Side-chain replacements in a minibinder for a TetR-family regulator

The starting design was a 92-residue helical minibinder set against a largely helical surface of a TetR-family transcriptional regulator from Prevotellaceae. Nothing here was measured experimentally: the structures and all effects on binding are computational predictions.

Target sequence: MEQQDLLSSYRKDLKERILVTSMRAFKERGIRSVRMDDIATTLGISKRTIYEIYSNKEELLLDGIMREDKARKLDSQLYAQDKSHTVMDLIFHIYNREMADMASTNPLFFSELSKYSRVVRYLTNKTEKNHKEALDFVKRGIEEGYFVRFFDYNVVLNFISFSSKLMMGERMFQKYDVNHLFTNVAVLFLRGFCTPKGVEFIDSKLMKETPYNK

Starting binder sequence: MISILSFIFQQFFVGGLELLHEAGERNPDLAEDLADVYDSLAYLFFLAFFPSDDDDGLSPRQRRLRRRGERAYRRAIRRLERNHPDYARRRR

Modelled complex:
């Protein structure tokens, strides 16, 4: 085994340990309060060693966010590959995963992301890529008989993106309970896409005591 | 692959994140008060989707966090309105 191969494997393993430890700390205490030195101490490595891999905290944070994004997409992909799972099952699986993640995260993590321009740019640019993935999701739902086929879903997904961002920019959260705002928007679009088969699933699984049962 | 529900949430999340970033570049005091609102919303967006009297799929810890988030949200909105009335009013 070449010395260069061992060093590459060691560095890859160390990089992963840094990312896991750092993201855990960021989500527990917020980003600003976690120093690179704290991470090095937790891992039992030198300050110099961590800086040889990540020049600064923003570079580390961005890589950690990208790693977790990749892991979430892989989980969703593996779940979706199981032919016994439908697009409706996928909605529930992803929702439960995301709920658990949010419940275990210090809110400071989310707001402090706004202070890191490269992270904001990454997340903003990712929305265009996510548009394509959402279109793939819709296509599968059409094939499975849950979503109607007569909409131009490029137009519909653009409308969802525009209207959601506009609501935040117009600060609709000052006028309406945010629970009410999100629920009405989500239900409007979900049911609006659905065939009768899709609506039946939504009503039986996601909304047990809704006005739609009256 | 990304579900439609996650797509919708992501648009709200990114919209809020962009709002905070732009505010921080121009008015740090406003950005700080908006950050308190945004911190509160992070829990409410997901936890509000399932209407329930006790069947929302939340653990007792998650329910406590939701109630604290709702209280923090109301305090953050009042603080924003008190400290930045021109911004909060937007359309007089």
């Amino acid at each position: 085994m070449e010395q260069q191969d061992l060093l590459s494997s060691y560095r890859k393993d160390l990089k992963e340990r840094i990312l896991v430890t750092s993201m855990r700390a960021f989500k527990e205490r917020g980003i600003r309060s976690v120093r690179m030195d704290d991470i090095a101490t937790t891992l039992g490595i030198s300050k110099r060693t961590i800086y040889e891999i990540y020049s600064n905290k923003e570079e580390l944070l961005l890589d950690g966010i990208m790693r977790e994004d990749k892991a979430r997409k892989l989980d969703s992909q593996l779940y979706a590959q199981d032919k016994s799972h439908t697009v409706m099952d996928l909605i529930f699986h992803i929702y439960n995963r995301e709920m658990a993640d949010m419940a275990s995260t210090n809110p400071l993590f989310f707001s402090e992301l706004s202070k890191y321009s490269r992270v904001v740019r990454y997340l903003t640019n990712k929305t265009e890529k996510n548009h394509k993935e959402a279109l793939d999701f819709v296509k599968r739902g059409i094939e499975e008989g849950y979503f109607v086929r007569f909409f131009d879903y490029n137009v519909v997904l653009n409308f969802i993106s525009f209207s959601s961002k506009l609501m935040m920019g117009e600060r609709m959260f000052q006028k309406y309970d945010v629970n009410h705002l999100f629920t009405n928007v989500a239900v409007l679009f979900l049911r609006g896409f659905c065939t009768p088969k899709g609506v039946e699933f939504i009503d039986s699984k996601l909304m047990k005591e809704t006005p739609y049962n009256k | 692959m990304i579900s439609i529900l996650s797509f919708i949430f992501q648009q709200f999340f990114v919209g809020g994140l962009e709002l905070l970033h732009e505010a921080g570049e121009r008015n740090p005091d406003l950005a700080e008060d908006l950050a308190d609102v945004y911190d509160s919303l992070a829990y409410l967006f997901f936890l509000a989707f399932f209407p329930s009297d006790d069947d929302d799929g939340l653990s007792p810890r998650q329910r406590r966090l939701r109630r604290r988030g709702e209280r923090a949200y109301r305090r953050a909105i009042r603080r924003l309105e008190r400290n930045h009335p021109d911004y909060a009013r937007r359309r007089r």

The binder's first two helices formed most of the interface. Helix 1 ran from the target's I91, Y95 and F137 toward its S114 and V120, mixing hydrophobic contacts with hydrogen bonds. Helix 2 lay against target residues that included M102, F110, V178 and F182, while the later helices reached the target's R171, F173 and Q174. Each candidate was made from the working design, the best found up to that point, and compared with it.

(1) The first candidate carried H21S in helix 1. The histidine had donated a hydrogen bond to the backbone of target S114 and rested against target S117 and V120. The replacement was predicted to impair binding, and H21 was kept. Serine only grazed S114, and binder L17 also lost touch with V120. The short side chain probably could neither reach the backbone partner nor cover the surface that the ring had occupied.

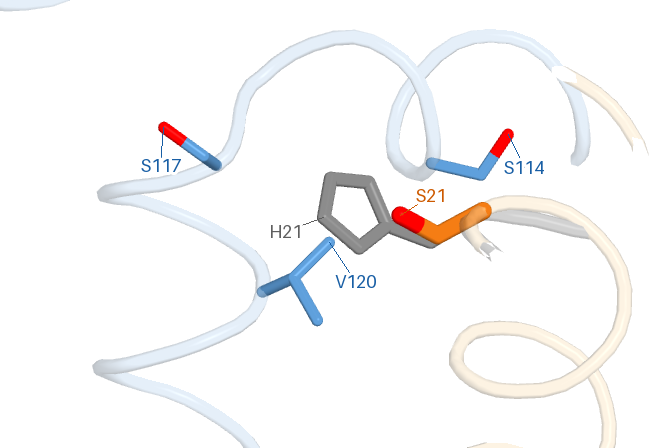
H21S beside target S114, S117 and V120, with the old side chain in gray, the new one in orange and target residues in blue. In every panel, a dashed line is a polar contact in that particular model; some don't hold up in repeat predictions, and the text doesn't count them.

(2) I2V shortened a residue in the binder's N-terminal loop that had lain against target N130, E133 and A134. It was predicted to be tolerated, without enough change to displace the working design. Valine kept N130 and E133 but no longer reached A134, suggesting that this contact contributed little.

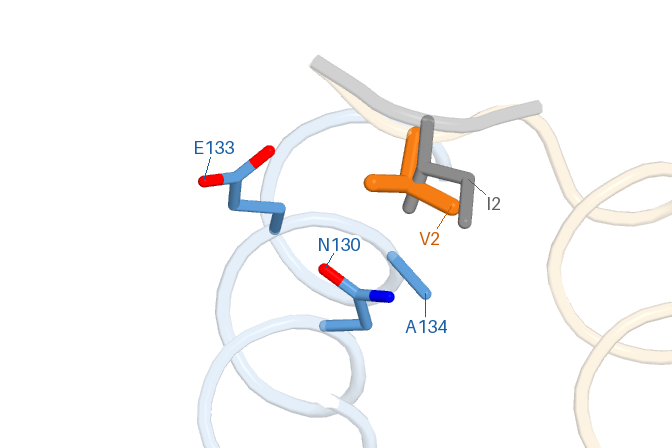
I2V with target N130, E133 and A134.

(3) F46L altered helix 2, where the phenylalanine had contacted target Y95, E98 and M102 and hydrogen-bonded to Y95 through its backbone. The candidate scored about level with the working design, so F46 stayed. Leucine lost Y95 and E98 and settled against target M99 and M102. Flexible methionines can accommodate different hydrophobic shapes, which may explain why the ring was dispensable.

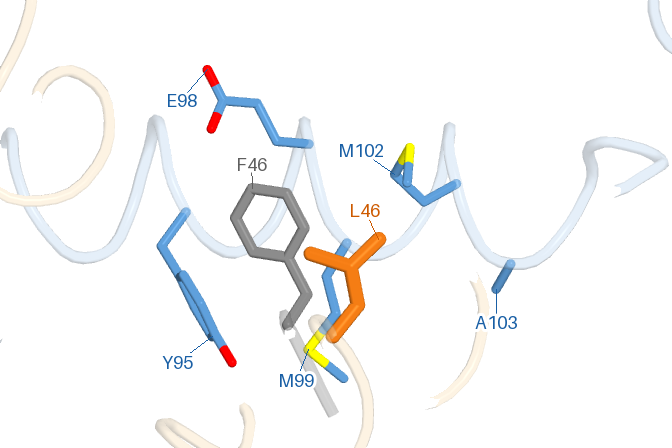
F46L among target Y95, E98, M99, M102 and A103.

(4) Y38F+L47F changed two positions in helix 2. The tyrosine had rested on target F110 and S111, and the leucine on target M99. Together the replacements were predicted to be advantageous, and both entered the working design. F38 kept the same partners, whereas F47 made only a glancing contact with M99. Elsewhere, binder I8 gained target A186 and binder F9 gained target F182. Removing a hydroxyl with no evident hydrogen-bond partner on the target may have suited the surface around F110, but the benefit could not be assigned to either replacement alone.

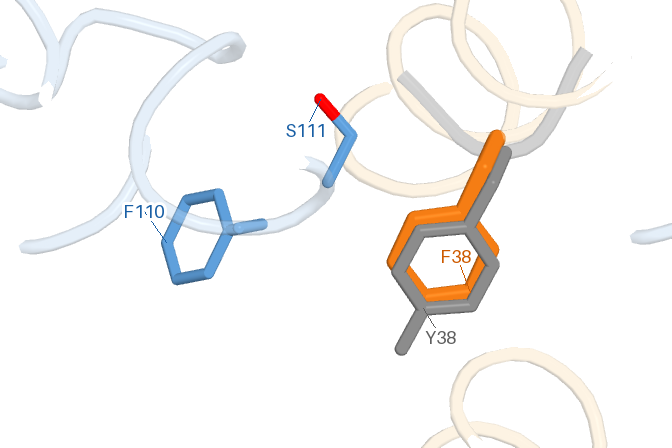
Y38F next to target F110 and S111.

(5) L41M replaced a helix 2 leucine that had touched target F173 and V178. This was predicted to improve binding, and the candidate became the working design. Methionine retained both partners and added target M168, while binder Y73 gained a hydrogen bond to the backbone of V178. The longer, unbranched side chain probably filled this hydrophobic patch more completely.

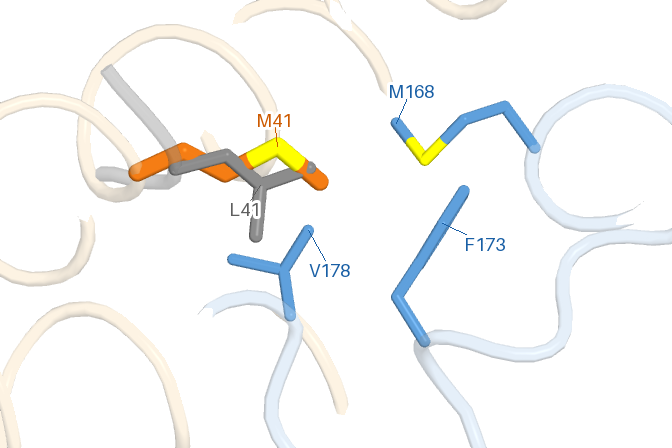
L41M with target M168, F173 and V178.

(6) The next candidate combined E25A+F49E. Binder E25, in helix 1, had made no lasting contact with the target; F49, in the loop after helix 2, had nestled among target Y95, F182, T183 and L206. The pair was predicted to be damaging and was discarded. A25 likewise stayed clear of the target, and E49 was left with just a backbone hydrogen bond to T183. Exchanging an aromatic ring for a charge in a mostly hydrophobic site was the likelier cause, although it was not tested separately.

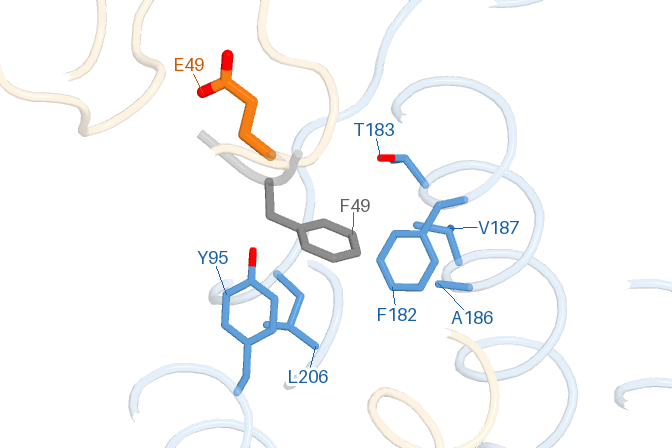
F49E near target Y95, F182, T183, A186, V187 and L206.

(7) G24N added a side chain in helix 1 where glycine had not consistently touched the target. It was predicted to be harmless but no improvement, and glycine remained. Asparagine formed a hydrogen bond to target S114. Such a bond may only repay the cost of displacing water from both partners, so an extra contact need not bring a gain.

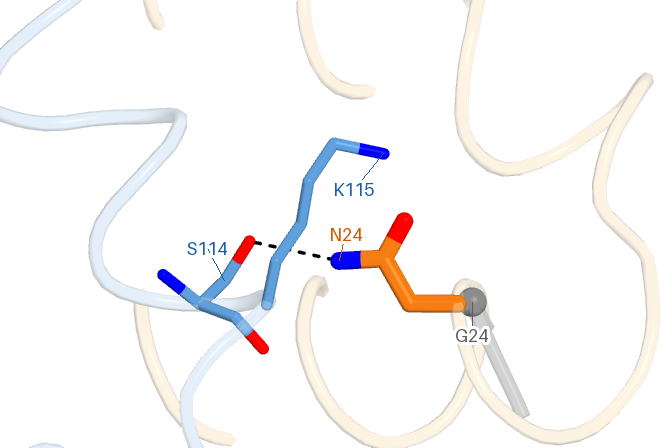
G24N beside target S114 and K115.

(8) I77M+A88F altered helices 3 and 4. The isoleucine had leaned on target F173 and Q174, and the alanine's backbone had hydrogen-bonded to Q174. This candidate scored below the working design and was set aside. M77 kept both partners, but F88 traded the hydrogen bond for side-chain contact with Q174, and binder E81 lost its own bond to that residue. Disturbed bonding around Q174 was a plausible cause, though this comparison could not separate the replacements.

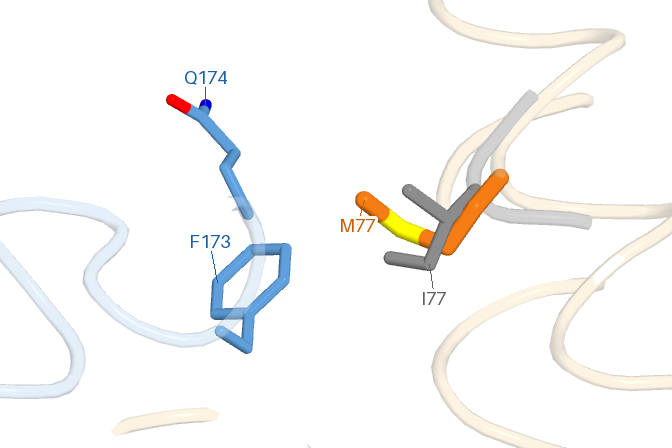
I77M with target F173 and Q174.

(9) Y43I changed a helix 2 tyrosine that, in the current working design, only brushed target A103. The replacement was predicted to be neutral and was not adopted. Isoleucine had no persistent partner on the target. By this stage the position apparently contributed little, despite its contacts in the starting design.

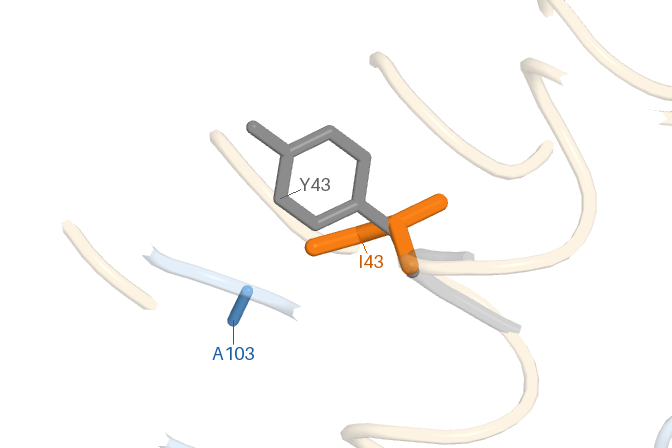
Y43I near target A103.

(10) I77M was then made alone, again replacing the isoleucine that met target F173 and Q174. It was predicted to be harmful, and I77 was retained. Methionine touched the same residues, but the hydrogen bond from binder E81 to Q174 again disappeared. The compact, branched isoleucine may have held this region in a better arrangement. The loss in candidate 8 could therefore have arisen without any contribution from A88F.

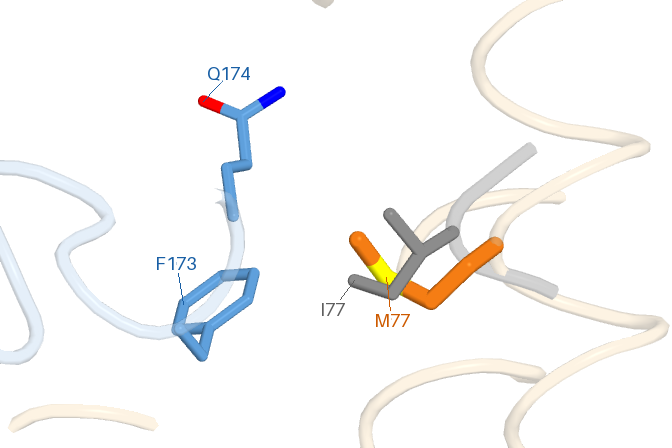
I77M as a single replacement, beside target F173 and Q174.

(11) L5H placed histidine near the start of helix 1, where leucine had fitted against target I91, Y95 and F182. Binding was predicted to be impaired, so the working design stood. H5 kept I91 and Y95 and gained target I94, but lost F182; nearby binder I8 also drew away from target F182 and A186. A polar, flat imidazole was probably a poor substitute for leucine in these hydrophobic surroundings.

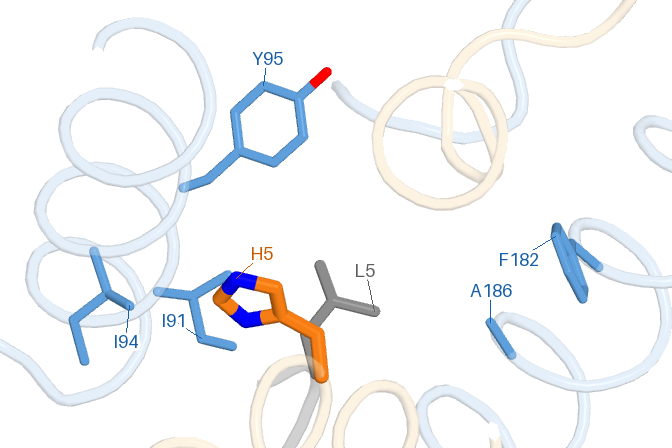
L5H among target I91, I94, Y95, F182 and A186.

(12) F45Q+I77L paired replacements in helices 2 and 3. F45 had contacted target M102, V178 and F182, with a backbone hydrogen bond to target Y95, while I77 had touched target F173 and Q174. The combination was predicted to be damaging and went no further. Q45 lay against target M99, M102 and N179, giving up V178, F182 and the hydrogen bond, and L77 kept only Q174. Both positions had lost hydrophobic partners, so either could have been responsible.

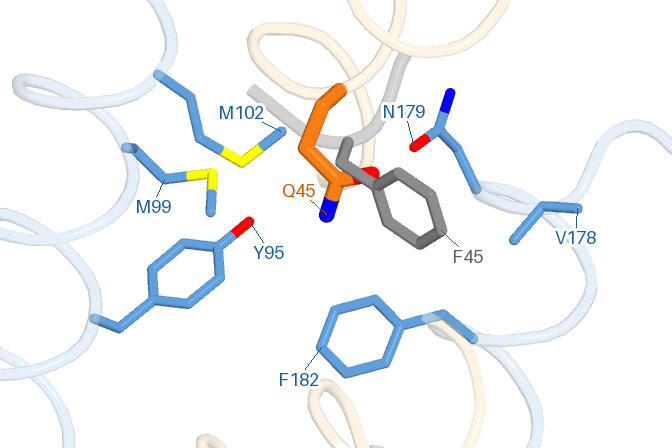
F45Q with target Y95, M99, M102, V178, N179 and F182.

(13) In F12I+I77M, the methionine replacement at the target's F173 and Q174 accompanied a change in helix 1. There, F12 had sat among target S164, M168, L181, F182 and V185. The candidate scored below the working design, and neither replacement was kept. I12 gained target M167 but lost L181 and V185, while M77 kept the isoleucine's partners. The smaller side chain may have underfilled the pocket, but I77M had been unfavorable by itself, leaving the effect of F12I uncertain.

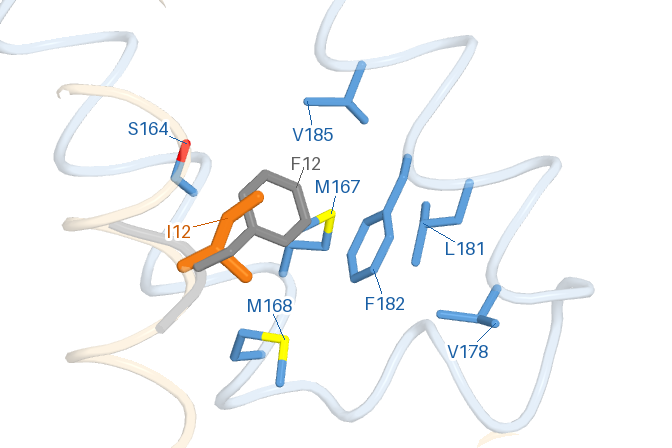
F12I amid target S164, M167, M168, V178, L181, F182 and V185.

(14) Y73F+A88F introduced phenylalanines into helices 3 and 4. Y73 had hydrogen-bonded to the backbone of target F173 and V178 and lain against target D177 and V178; A88 had made its backbone bond to target Q174. The pair was predicted to be harmful and was dropped. F73 retained only D177, and F88 touched target R171, F173 and Q174 without the hydrogen bond. Unlike the hydroxyl removed at binder position 38, that of Y73 had partners on the target, so its removal was a plausible cost, though A88F may also have contributed.

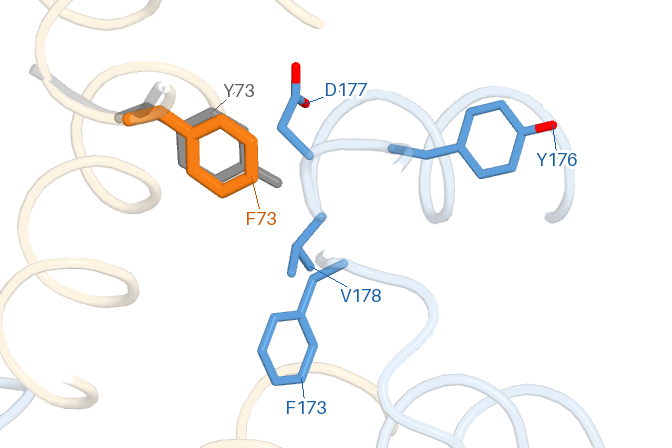
Y73F beside target F173, Y176, D177 and V178.

(15) F45M replaced the helix 2 phenylalanine that spanned target M102, V178 and F182 and bonded through its backbone to target Y95. The replacement was predicted to impair binding, and F45 stayed. Methionine kept V178 and F182 but lost M102 and the hydrogen bond. Together with the glutamine candidate, this suggested that the site favored a broad, rigid ring and that hydrophobicity alone was insufficient.

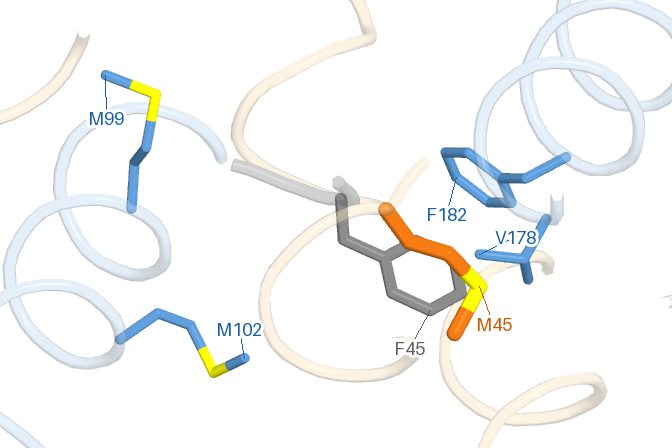
F45M with target M99, M102, V178 and F182.

(16) R91K changed the binder's C-terminal loop, where arginine had hydrogen-bonded to the backbone of target E170. It was predicted to be tolerated with no clear gain, and arginine was kept. Lysine made only light contact with target E170 and R171. The lost bond, at a probably mobile chain end, appeared to matter little.

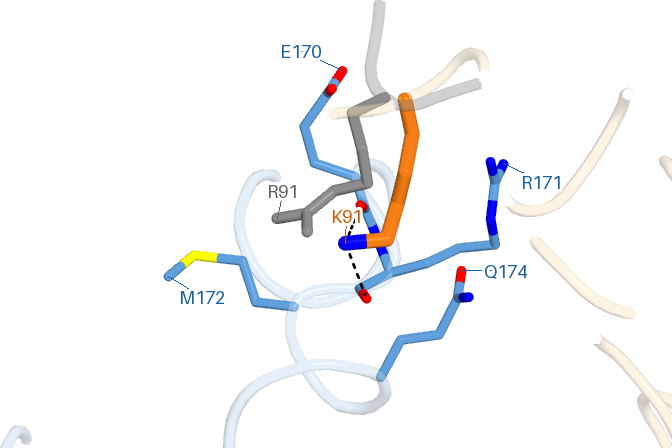
R91K near target E170, R171, M172 and Q174.

The best design overall was candidate 5, which carried Y38F+L47F+L41M. It scored far above the starting design, and its interface was predicted with confidence.

Final binder sequence: MISILSFIFQQFFVGGLELLHEAGERNPDLAEDLADVFDSMAYLFFFAFFPSDDDDGLSPRQRRLRRRGERAYRRAIRRLERNHPDYARRRR

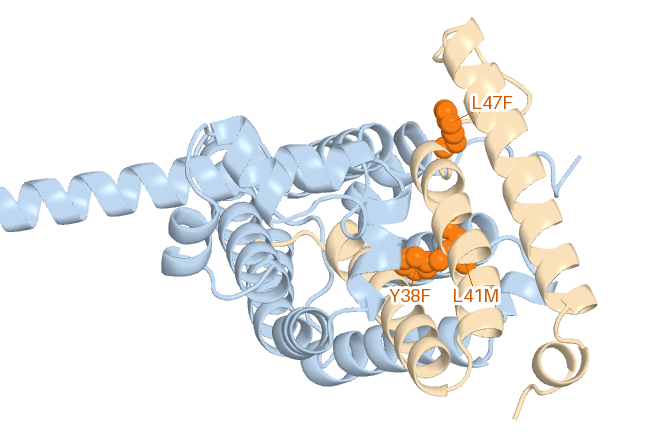
The whole final complex, with the target in pale blue, the binder in pale orange and the side chains that differ from the start as orange spheres.

For this target, the predictions favored a hydrophobic core with a few well-placed hydrogen bonds. Around the target's Y95 and F182, they favored leucine at binder position 5 and phenylalanine at 45 and, on evidence from a paired replacement, at 49. Methionine at binder position 41 suited the target's M168, F173 and V178, and phenylalanines at 38 and 47 were favorable as a pair. Binder H21 was preferred for reaching the target's S114 backbone, and I77 for meeting its F173 and Q174. Binder F12 and the hydroxyl of Y73 also seemed worth keeping, although neither was tested alone. Binder positions 2, 24, 43, 46 and 91 accepted the alternatives tried without benefit. The predictions argued against putting polar or charged side chains into the hydrophobic core, shortening the side chain at 21, or using flexible methionine at 45 or 77.